# Reading a nanobody interface, edit by edit

A phenylalanine on one of the target's strands sits against two side chains of the starting nanobody's CDR3, beside a leucine- and proline-rich stretch. The target is a DUF6299 domain-containing protein from Streptomyces, possibly just one domain of it.

Target: MTETVTVDAPARLAADGNVTVSGTYRCADSKGPTFVSSSIGQKDSTNRYAIGGTVAECDGKVHRWENKSKPAPATLKRGKADVEATIVELRPMEGLGGLPLPHFHAALKKNVTLSKA

Starting nanobody: QVQLVESGGGLVQAGGSLKVSCAASGRTSSIYLTAWFRQAPGKEREFVSGIDRDGSTYYADSVKGRFTISRDNTKNTVSLQMDSLKPEDTAVYYCAALDLFEVVGRFGGGLTYWGQGTQVTVSS

In silico complex, binder last:
């Protein structure tokens, strides 16, 4: 089965500075807590900003995700941007007494427009 | 950005006890897991113990029953109580923390932040 994450265009920038990114995901065979993590960046800035996280259900079915947060410092502007999204699991490691470590199911980088919300 | 600072290392006789502590500062609210690793000279760094946001605790087989990990959320401190110490426990002990939301969409793993380490020496 192919695990996937997609990113909707456009991403949204609200007047209060909150950024919303969204999309779909599909994952399977998760043994621990799993999330859709995302970040956004713009070409005229060297900084990337983490935008929330969505708890993921890895049942083999397609679900939607939506992450929203207010980056600090707030330097994002309307226009071209890119979003990176990942499906990351905290997978219990058998040989480490069950210590949960990151396991990545899927990733996507997509150019989007950051539009007024 | 999180900074981790270990303290409490020292010299102790075999059979004795020692407590090491890891103080976290900065944006600590996104830390999901804090763990202790140790490295003896000429050896690879190895896992010792960990504690997650739920309070679940994890131990390497070599330390189960002798070491106890705990967390004080009011001080942002994770501590490792080490009892019945053996010469083979001699190592630099490192605190490390995992922050899922600082992963910016790249494949990769491991712990996000590491401390400088504190020396524990167990004499026979």
């Amino acid at each position: 089965m192919t695990e996937t994450v997609t990113v909707d265009a456009p991403a949204r920038l609200a007047a209060d500075g909150n950024v919303t990114v969204s999309g779909t995901y599909r994952c399977a065979d998760s043994k621990g807590p799993t999330f859709v993590s995302s970040s956004i960046g713009q070409k005229d800035s060297t900084n990337r900003y983490a935008i929330g996280g969505t708890v993921a259900e890895c049942d083999g079915k397609v679900h939607r995700w939506e992450n929203k947060s207010k980056p600090a410092p707030a330097t994002l502007k309307r226009g071209k941007a890119d979003v990176e999204a990942t499906i990351v699991e905290l997978r219990p490691m058998e040989g480490l007494g069950g210590l949960p470590l990151p396991h990545f199911h899927a990733a996507l980088k997509k150019n989007v427009t950051l539009s007024k919300a | 950005q999180v900074q981790l600072v270990e303290s409490g290392g020292g010299l102790v006789q075999a059979g004795g006890s020692l407590k090491v502590s890891c103080a976290a500062s900065g944006r600590t609210s996104s830390i999901y897991l804090t763990a202790w690793f140790r490295q003896a000279p000429g050896k690879e760094r190895e896992f010792v113990s960990g504690i997650d946001r739920d309070g679940s605790t994890y131990y390497a087989d070599s330390v189960k029953g002798r070491f106890t990990i705990s967390r004080d959320n009011t001080k942002n401190t994770v501590s490792l109580q080490m009892d019945s110490l053996k010469p083979e426990d001699t190592a630099v002990y490192y605190c490390a923390a995992l922050d899922l939301f600082e992963v910016v969409g790249r494949f990769g793993g491991g712990l996000t932040y590491w401390g400088q380490g504190t020396q524990v020496t167990v004499s026979s």

All structures and binding effects here are calculated and would need testing by experiment. Numbering is sequential along each chain, not an antibody scheme. Residues belong to the nanobody unless marked as the target's. Each variant is built on and compared with the running best, initially the starting nanobody.

## Variant 1

What does Y58L+L111D do?

Prediction: Affinity falls sharply. In CDR2, Tyr58 covered target Gly98, Leu99 and Pro100, while CDR3's Leu111 grazed target Leu101. No reliable pose emerges; losing the ring or adding charge near a greasy surface could be responsible.

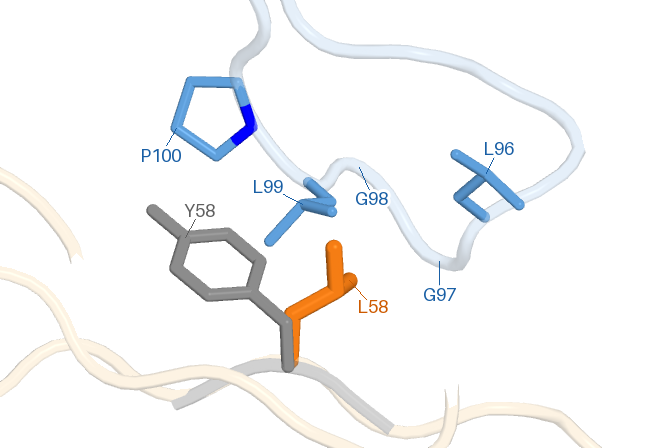
Y58L (old side chain gray, new orange) on the earlier pose, with target residues 96–100 in blue. Throughout, dashed lines are the polar contacts of just the one model drawn; the discussion ignores those that don't recur across predictions.

## Variant 2

How does Y32F+G109I+L111Y fare?

Prediction: The calculation disfavors it. CDR1's Tyr32 lay against target Leu90, and CDR3's Gly109 brushed target Pro102 and Phe104. The new pose is too uncertain to separate the lost hydroxyl from the added CDR3 bulk.

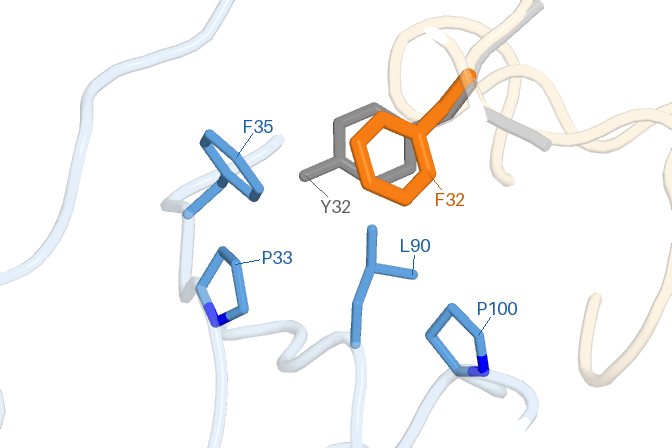
Y32F near target Leu90 and Pro100.

## Variant 3

What follows from V104S+G105T+F107V in CDR3?

Prediction: Affinity is essentially unchanged. Ser104 gives up valine's contact with target Ser39, and Val107 loses the ring's hold on target Phe104 and Ala107. Thr105 now meets target Phe104, perhaps compensating. The running best stays.

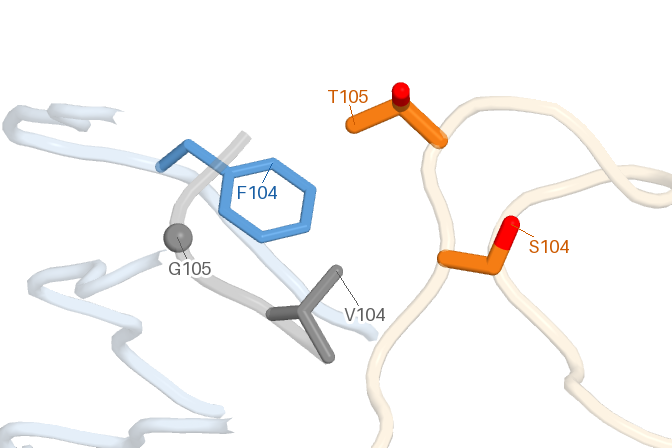
V104S and G105T near target Phe104, with the old binder on the new pose.

## Variant 4

Does L33I+Y59N matter?

Prediction: The pair is harmless but is not adopted. CDR1's residue 33 trades target Leu99 for Pro100, one nonpolar contact for another. CDR2's residue 59 only skims target Gly97 either way.

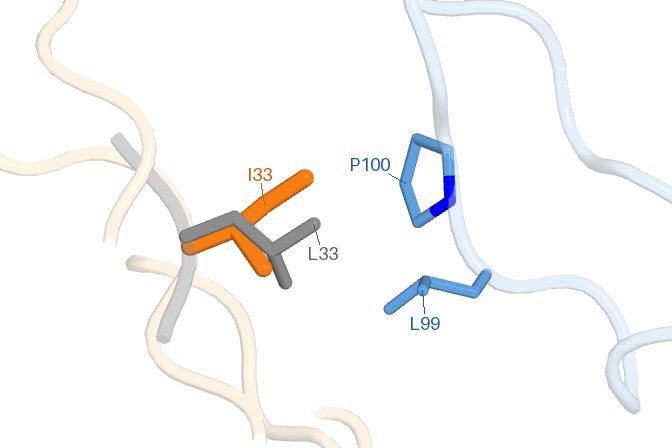
L33I beside target Leu99 and Pro100.

## Variant 5

What about Y58T+V104D+G108M?

Prediction: This set is very harmful, and no dependable pose remains. Threonine probably cannot cover the target loop as Tyr58 did. Aspartate also puts charge where Val104 met target Ser39, and methionine enlarges a CDR3 glycine beside target Phe104.

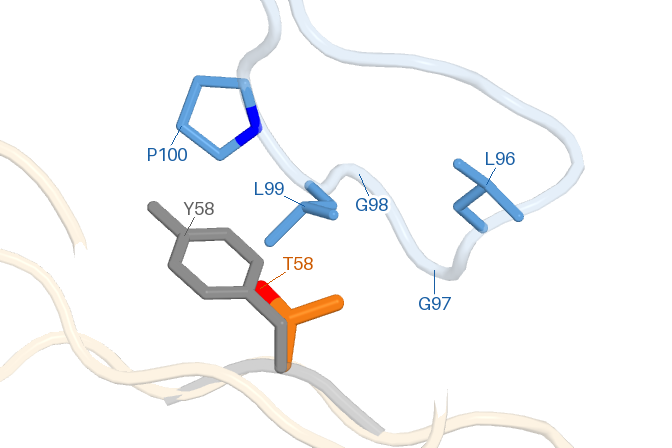
Y58T on the earlier pose, by target residues 96–100.

## Variant 6

How is Y58K+G110P judged?

Prediction: Affinity falls, and the pose is unresolved. Lysine replaces the ring over target Leu99 and Pro100 with a flexible, charged chain. Proline may also constrain CDR3 where Gly110 grazed target Pro102.

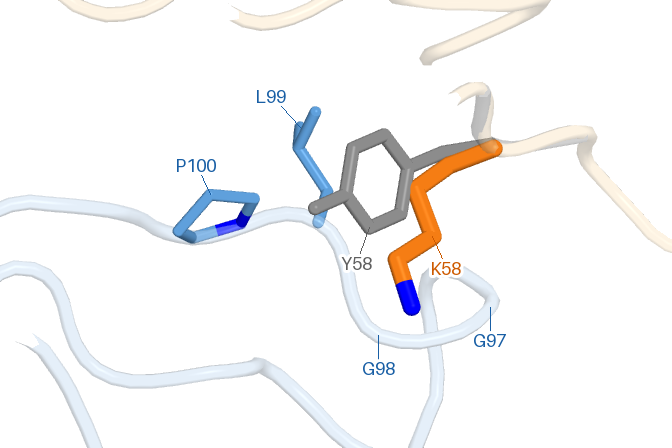
Y58K on the earlier pose, by target residues 97–100.

## Variant 7

What happens with L33V+G105L?

Prediction: Affinity rises greatly, making this the running best. Val33 touches target Pro100 as well as Leu99. Gly105 barely reached target Glu84 and Thr86, whereas Leu105 rests on target Arg48 and Ala50, plausibly burying more nonpolar surface. Nearby, Val104 gains target Ala50 and Phe107 gains target Glu84 and Thr86, though Leu100 leaves target Phe35. The two edits' shares cannot be separated.

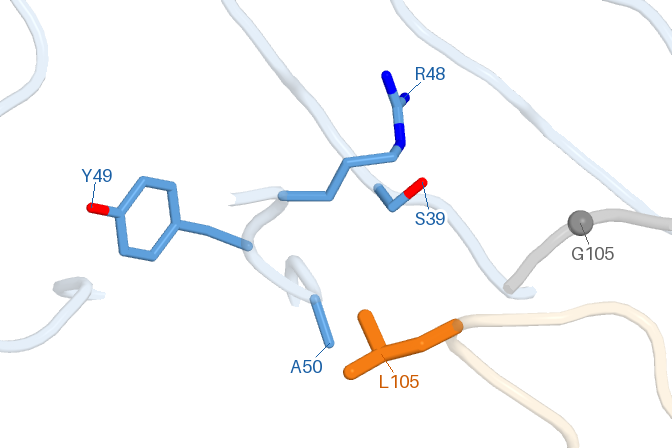
G105L near target Arg48, Tyr49 and Ala50, with the old binder on the new pose.

## Variant 8

Where does L100I+L111D lead?

Prediction: It is strongly disfavored. CDR3's residue 100 moves from target Leu90 to Pro102. Leu111, by now nestled against target Leu101, loses that contact as aspartate, and Val33 lets go of target Pro100. The nonpolar fit appears to loosen.

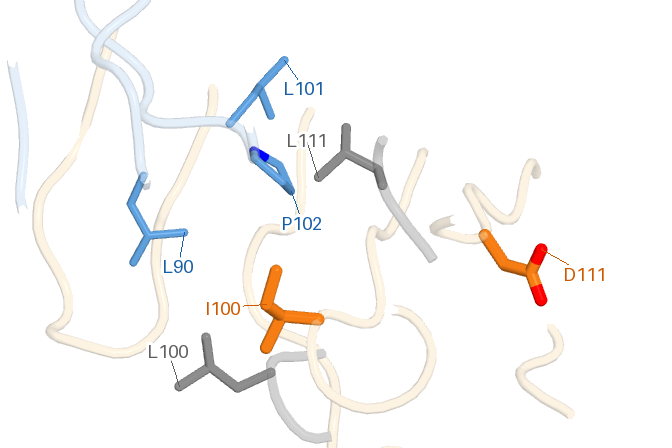
L100I and L111D with target Leu90, Leu101 and Pro102.

## Variant 9

What is the effect of Y32F+L100N?

Prediction: Affinity drops steeply, with no trustworthy pose. Both original residues leaned on target Leu90, and Tyr32 also on target Pro100. Polar asparagine seems a poor partner for leucine, though the missing hydroxyl may matter too.

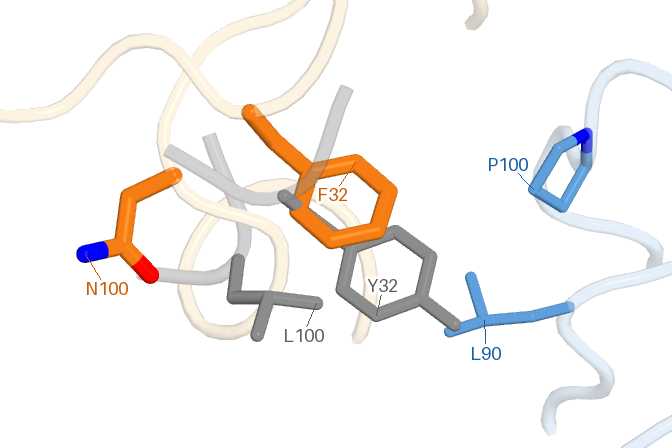
Y32F and L100N by target Leu90 and Pro100.

## Variant 10

How does Y32H+A35P+G108I compare?

Prediction: The combination is very harmful. His32 keeps target Leu90 but loses target Pro100. Ile108 lacks glycine's glancing contacts with target Pro102 and Phe104, and Leu111 leaves target Leu101. CDR1's Pro35 sits closer against target Leu99 than alanine did, but may strain the backbone.

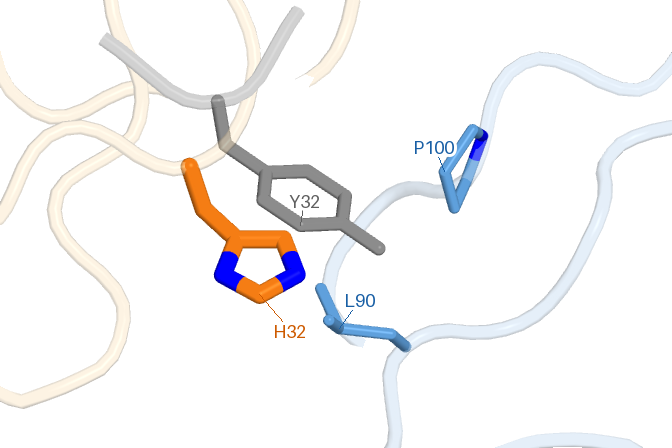
Y32H beside target Leu90 and Pro100.

## Variant 11

What comes of F101M+F107V+G109V in CDR3?

Prediction: It is helpful and becomes the running best. Phe101 no longer had a steady partner, and Met101 just reaches target Ala50. Val107 surrenders contacts with target Glu84, Thr86 and Phe104, while Val109 only brushes target Phe104. These contacts do not explain the gain.

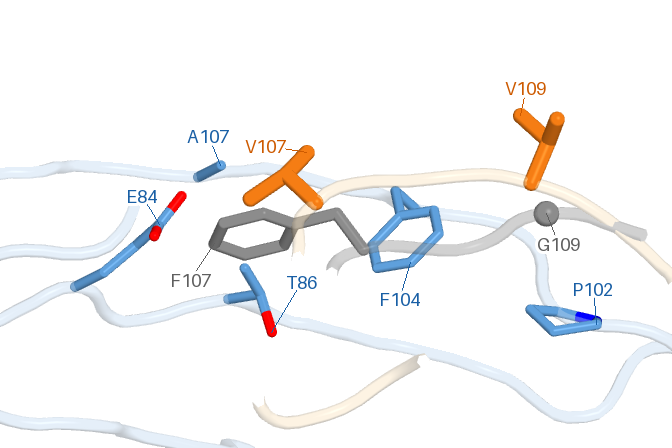
F107V and G109V near target Glu84, Thr86 and Phe104.

## Variant 12

What does Y58W+L111F change?

Prediction: Affinity falls. Trp58 keeps most of tyrosine's contacts and hydrogen-bonds to the backbone of target Gly98. Tyr32 gains a hydrogen bond to the backbone of target Pro100, and Phe111 stays on target Leu101. The loss has no evident cause here, a reminder that extra hydrogen bonds guarantee nothing.

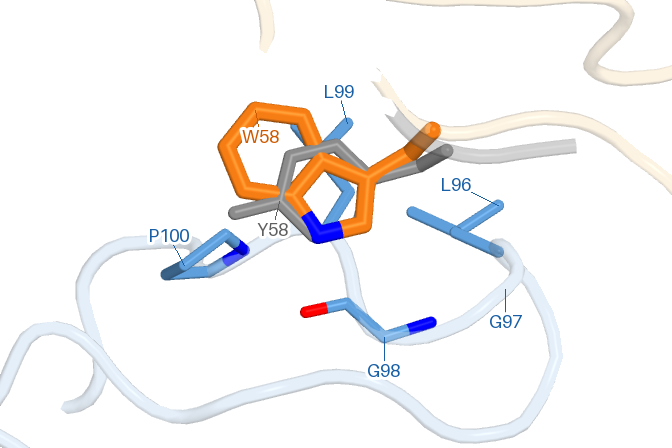
Y58W against target residues 96–100.

## Variant 13

How does I51P+V103D+R106L turn out?

Prediction: The calculation strongly disfavors it and settles on no pose. CDR3's Val103 lay on target Pro102 and Phe104, where burying aspartate is probably costly. CDR2's Ile51 and CDR3's Arg106 only grazed target Leu99 and Phe104, respectively, but may support the nanobody's shape.

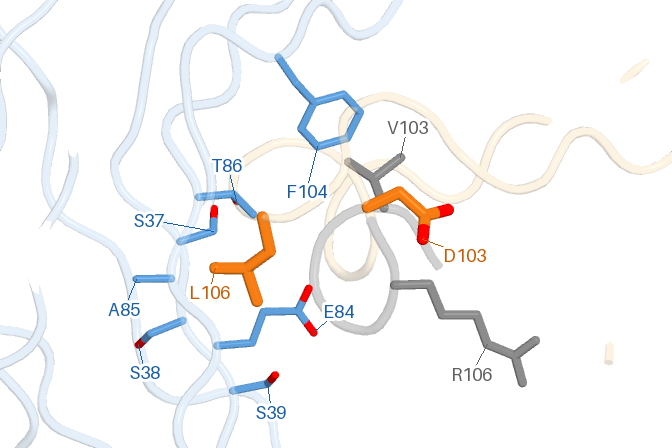
R106L and V103D on the earlier pose, near target Glu84, Thr86 and Phe104.

## Variant 14

What results from Y32F+Y58L+L105V?

Prediction: A large fall in affinity, with no credible pose. Both tyrosines touching target Pro100 change at once, and valine may be too short to span target Arg48, Tyr49 and Ala50 as Leu105 did.

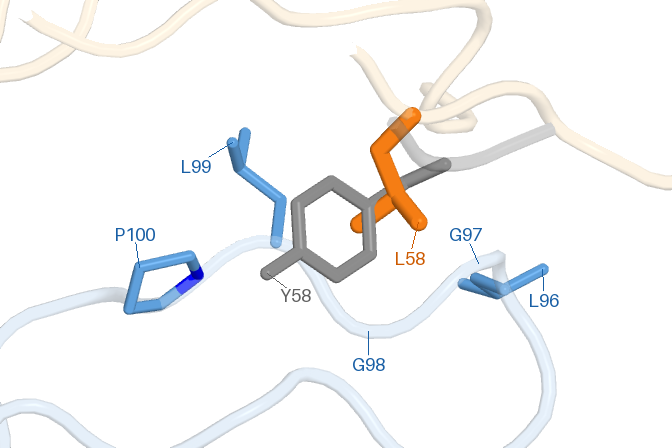
Y58L by target residues 96–100.

## Variant 15

What does A35F+G50I+G110Y bring?

Prediction: It is very harmful. Ala35 and CDR2's Gly50 lightly touched target Leu99, as Gly110 did target Pro102. Larger side chains may crowd these spots, but no reliable pose is available to check.

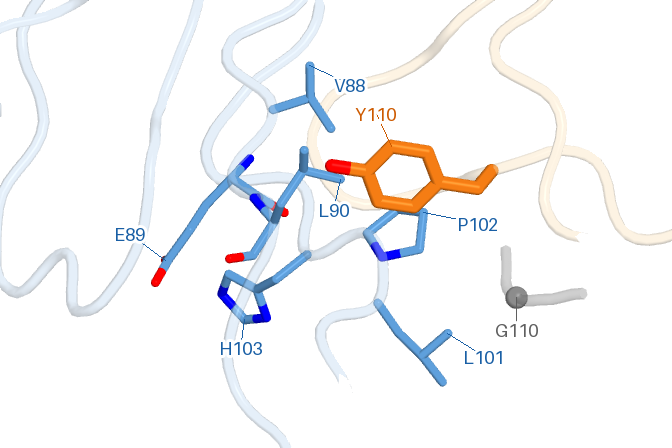
G110Y on the earlier pose, near target Leu101, Pro102 and His103.

## Variant 16

How is V107F+G108P+G110A rated?

Prediction: Affinity falls markedly. Phe107 regains target Thr86, Phe104 and Ala107, Pro108 skims target Phe104, and Ala110 loses glycine's light touch on target Pro102. The contacts leave the drop unexplained; replacing two glycines may restrict CDR3.

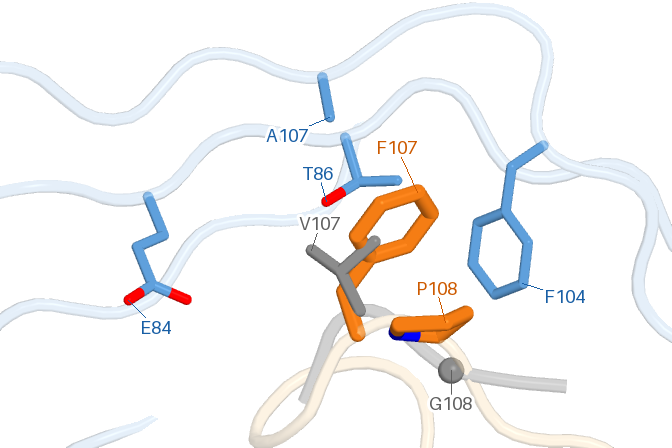
V107F and G108P near target Thr86, Phe104 and Ala107.

## Variant 17

What about V107Y+G108M+T112S in CDR3?

Prediction: The calculation favors it, and it becomes the running best. Where valine had no steady contact, Tyr107 lies on target Thr86 and Phe104 and hydrogen-bonds to target Glu84. Met108 newly brushes target Pro102 and Phe104, residue 112 stays clear of the target, and Val104 loses target Ala50. Tyrosine's ring and hydroxyl plausibly help, though that edit is not isolated.

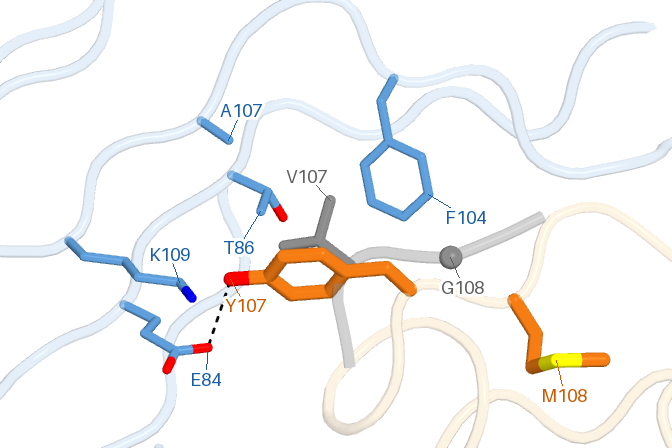
V107Y and G108M near target Glu84, Thr86 and Phe104.

## The best design

The overall best is variant 17, with a confidently modelled interface and far higher predicted affinity than the start. Its net edits are L33V+F101M+G105L+F107Y+G108M+G109V+T112S.

Final nanobody: QVQLVESGGGLVQAGGSLKVSCAASGRTSSIYVTAWFRQAPGKEREFVSGIDRDGSTYYADSVKGRFTISRDNTKNTVSLQMDSLKPEDTAVYYCAALDLMEVVLRYMVGLSYWGQGTQVTVSS

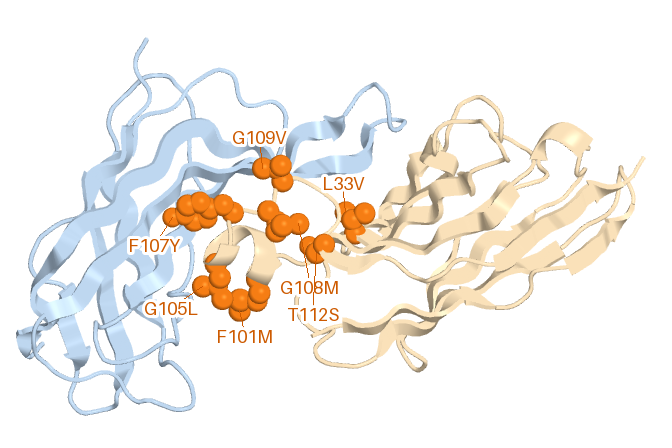
The final complex, target pale blue and nanobody pale orange, with side chains that differ from the start as orange spheres.

## What this target wants

The predictions favor broad nonpolar cover. Tyr32, Val33, framework Phe47 and Tyr58 together cover target Leu90, Leu96 and residues 98–100, with Leu100 also on target Leu90. Leu98, Val103 and Val109 cover target Pro102 and Phe104. Met101 and Leu105 extend the interface to target Ala50, the leucine also reaching target Arg48, and Val104 meets target Ser37. At 107, tyrosine offers a ring for target Phe104 and a hydroxyl for target Glu84.

The calculation disfavors every variant that replaces Tyr32, Tyr58, Leu100 or Gly110, introduces proline, puts aspartate at 103, 104 or 111, or adds bulk at 35 and 50. Since these edits always come with others, they are risks to avoid rather than established causes.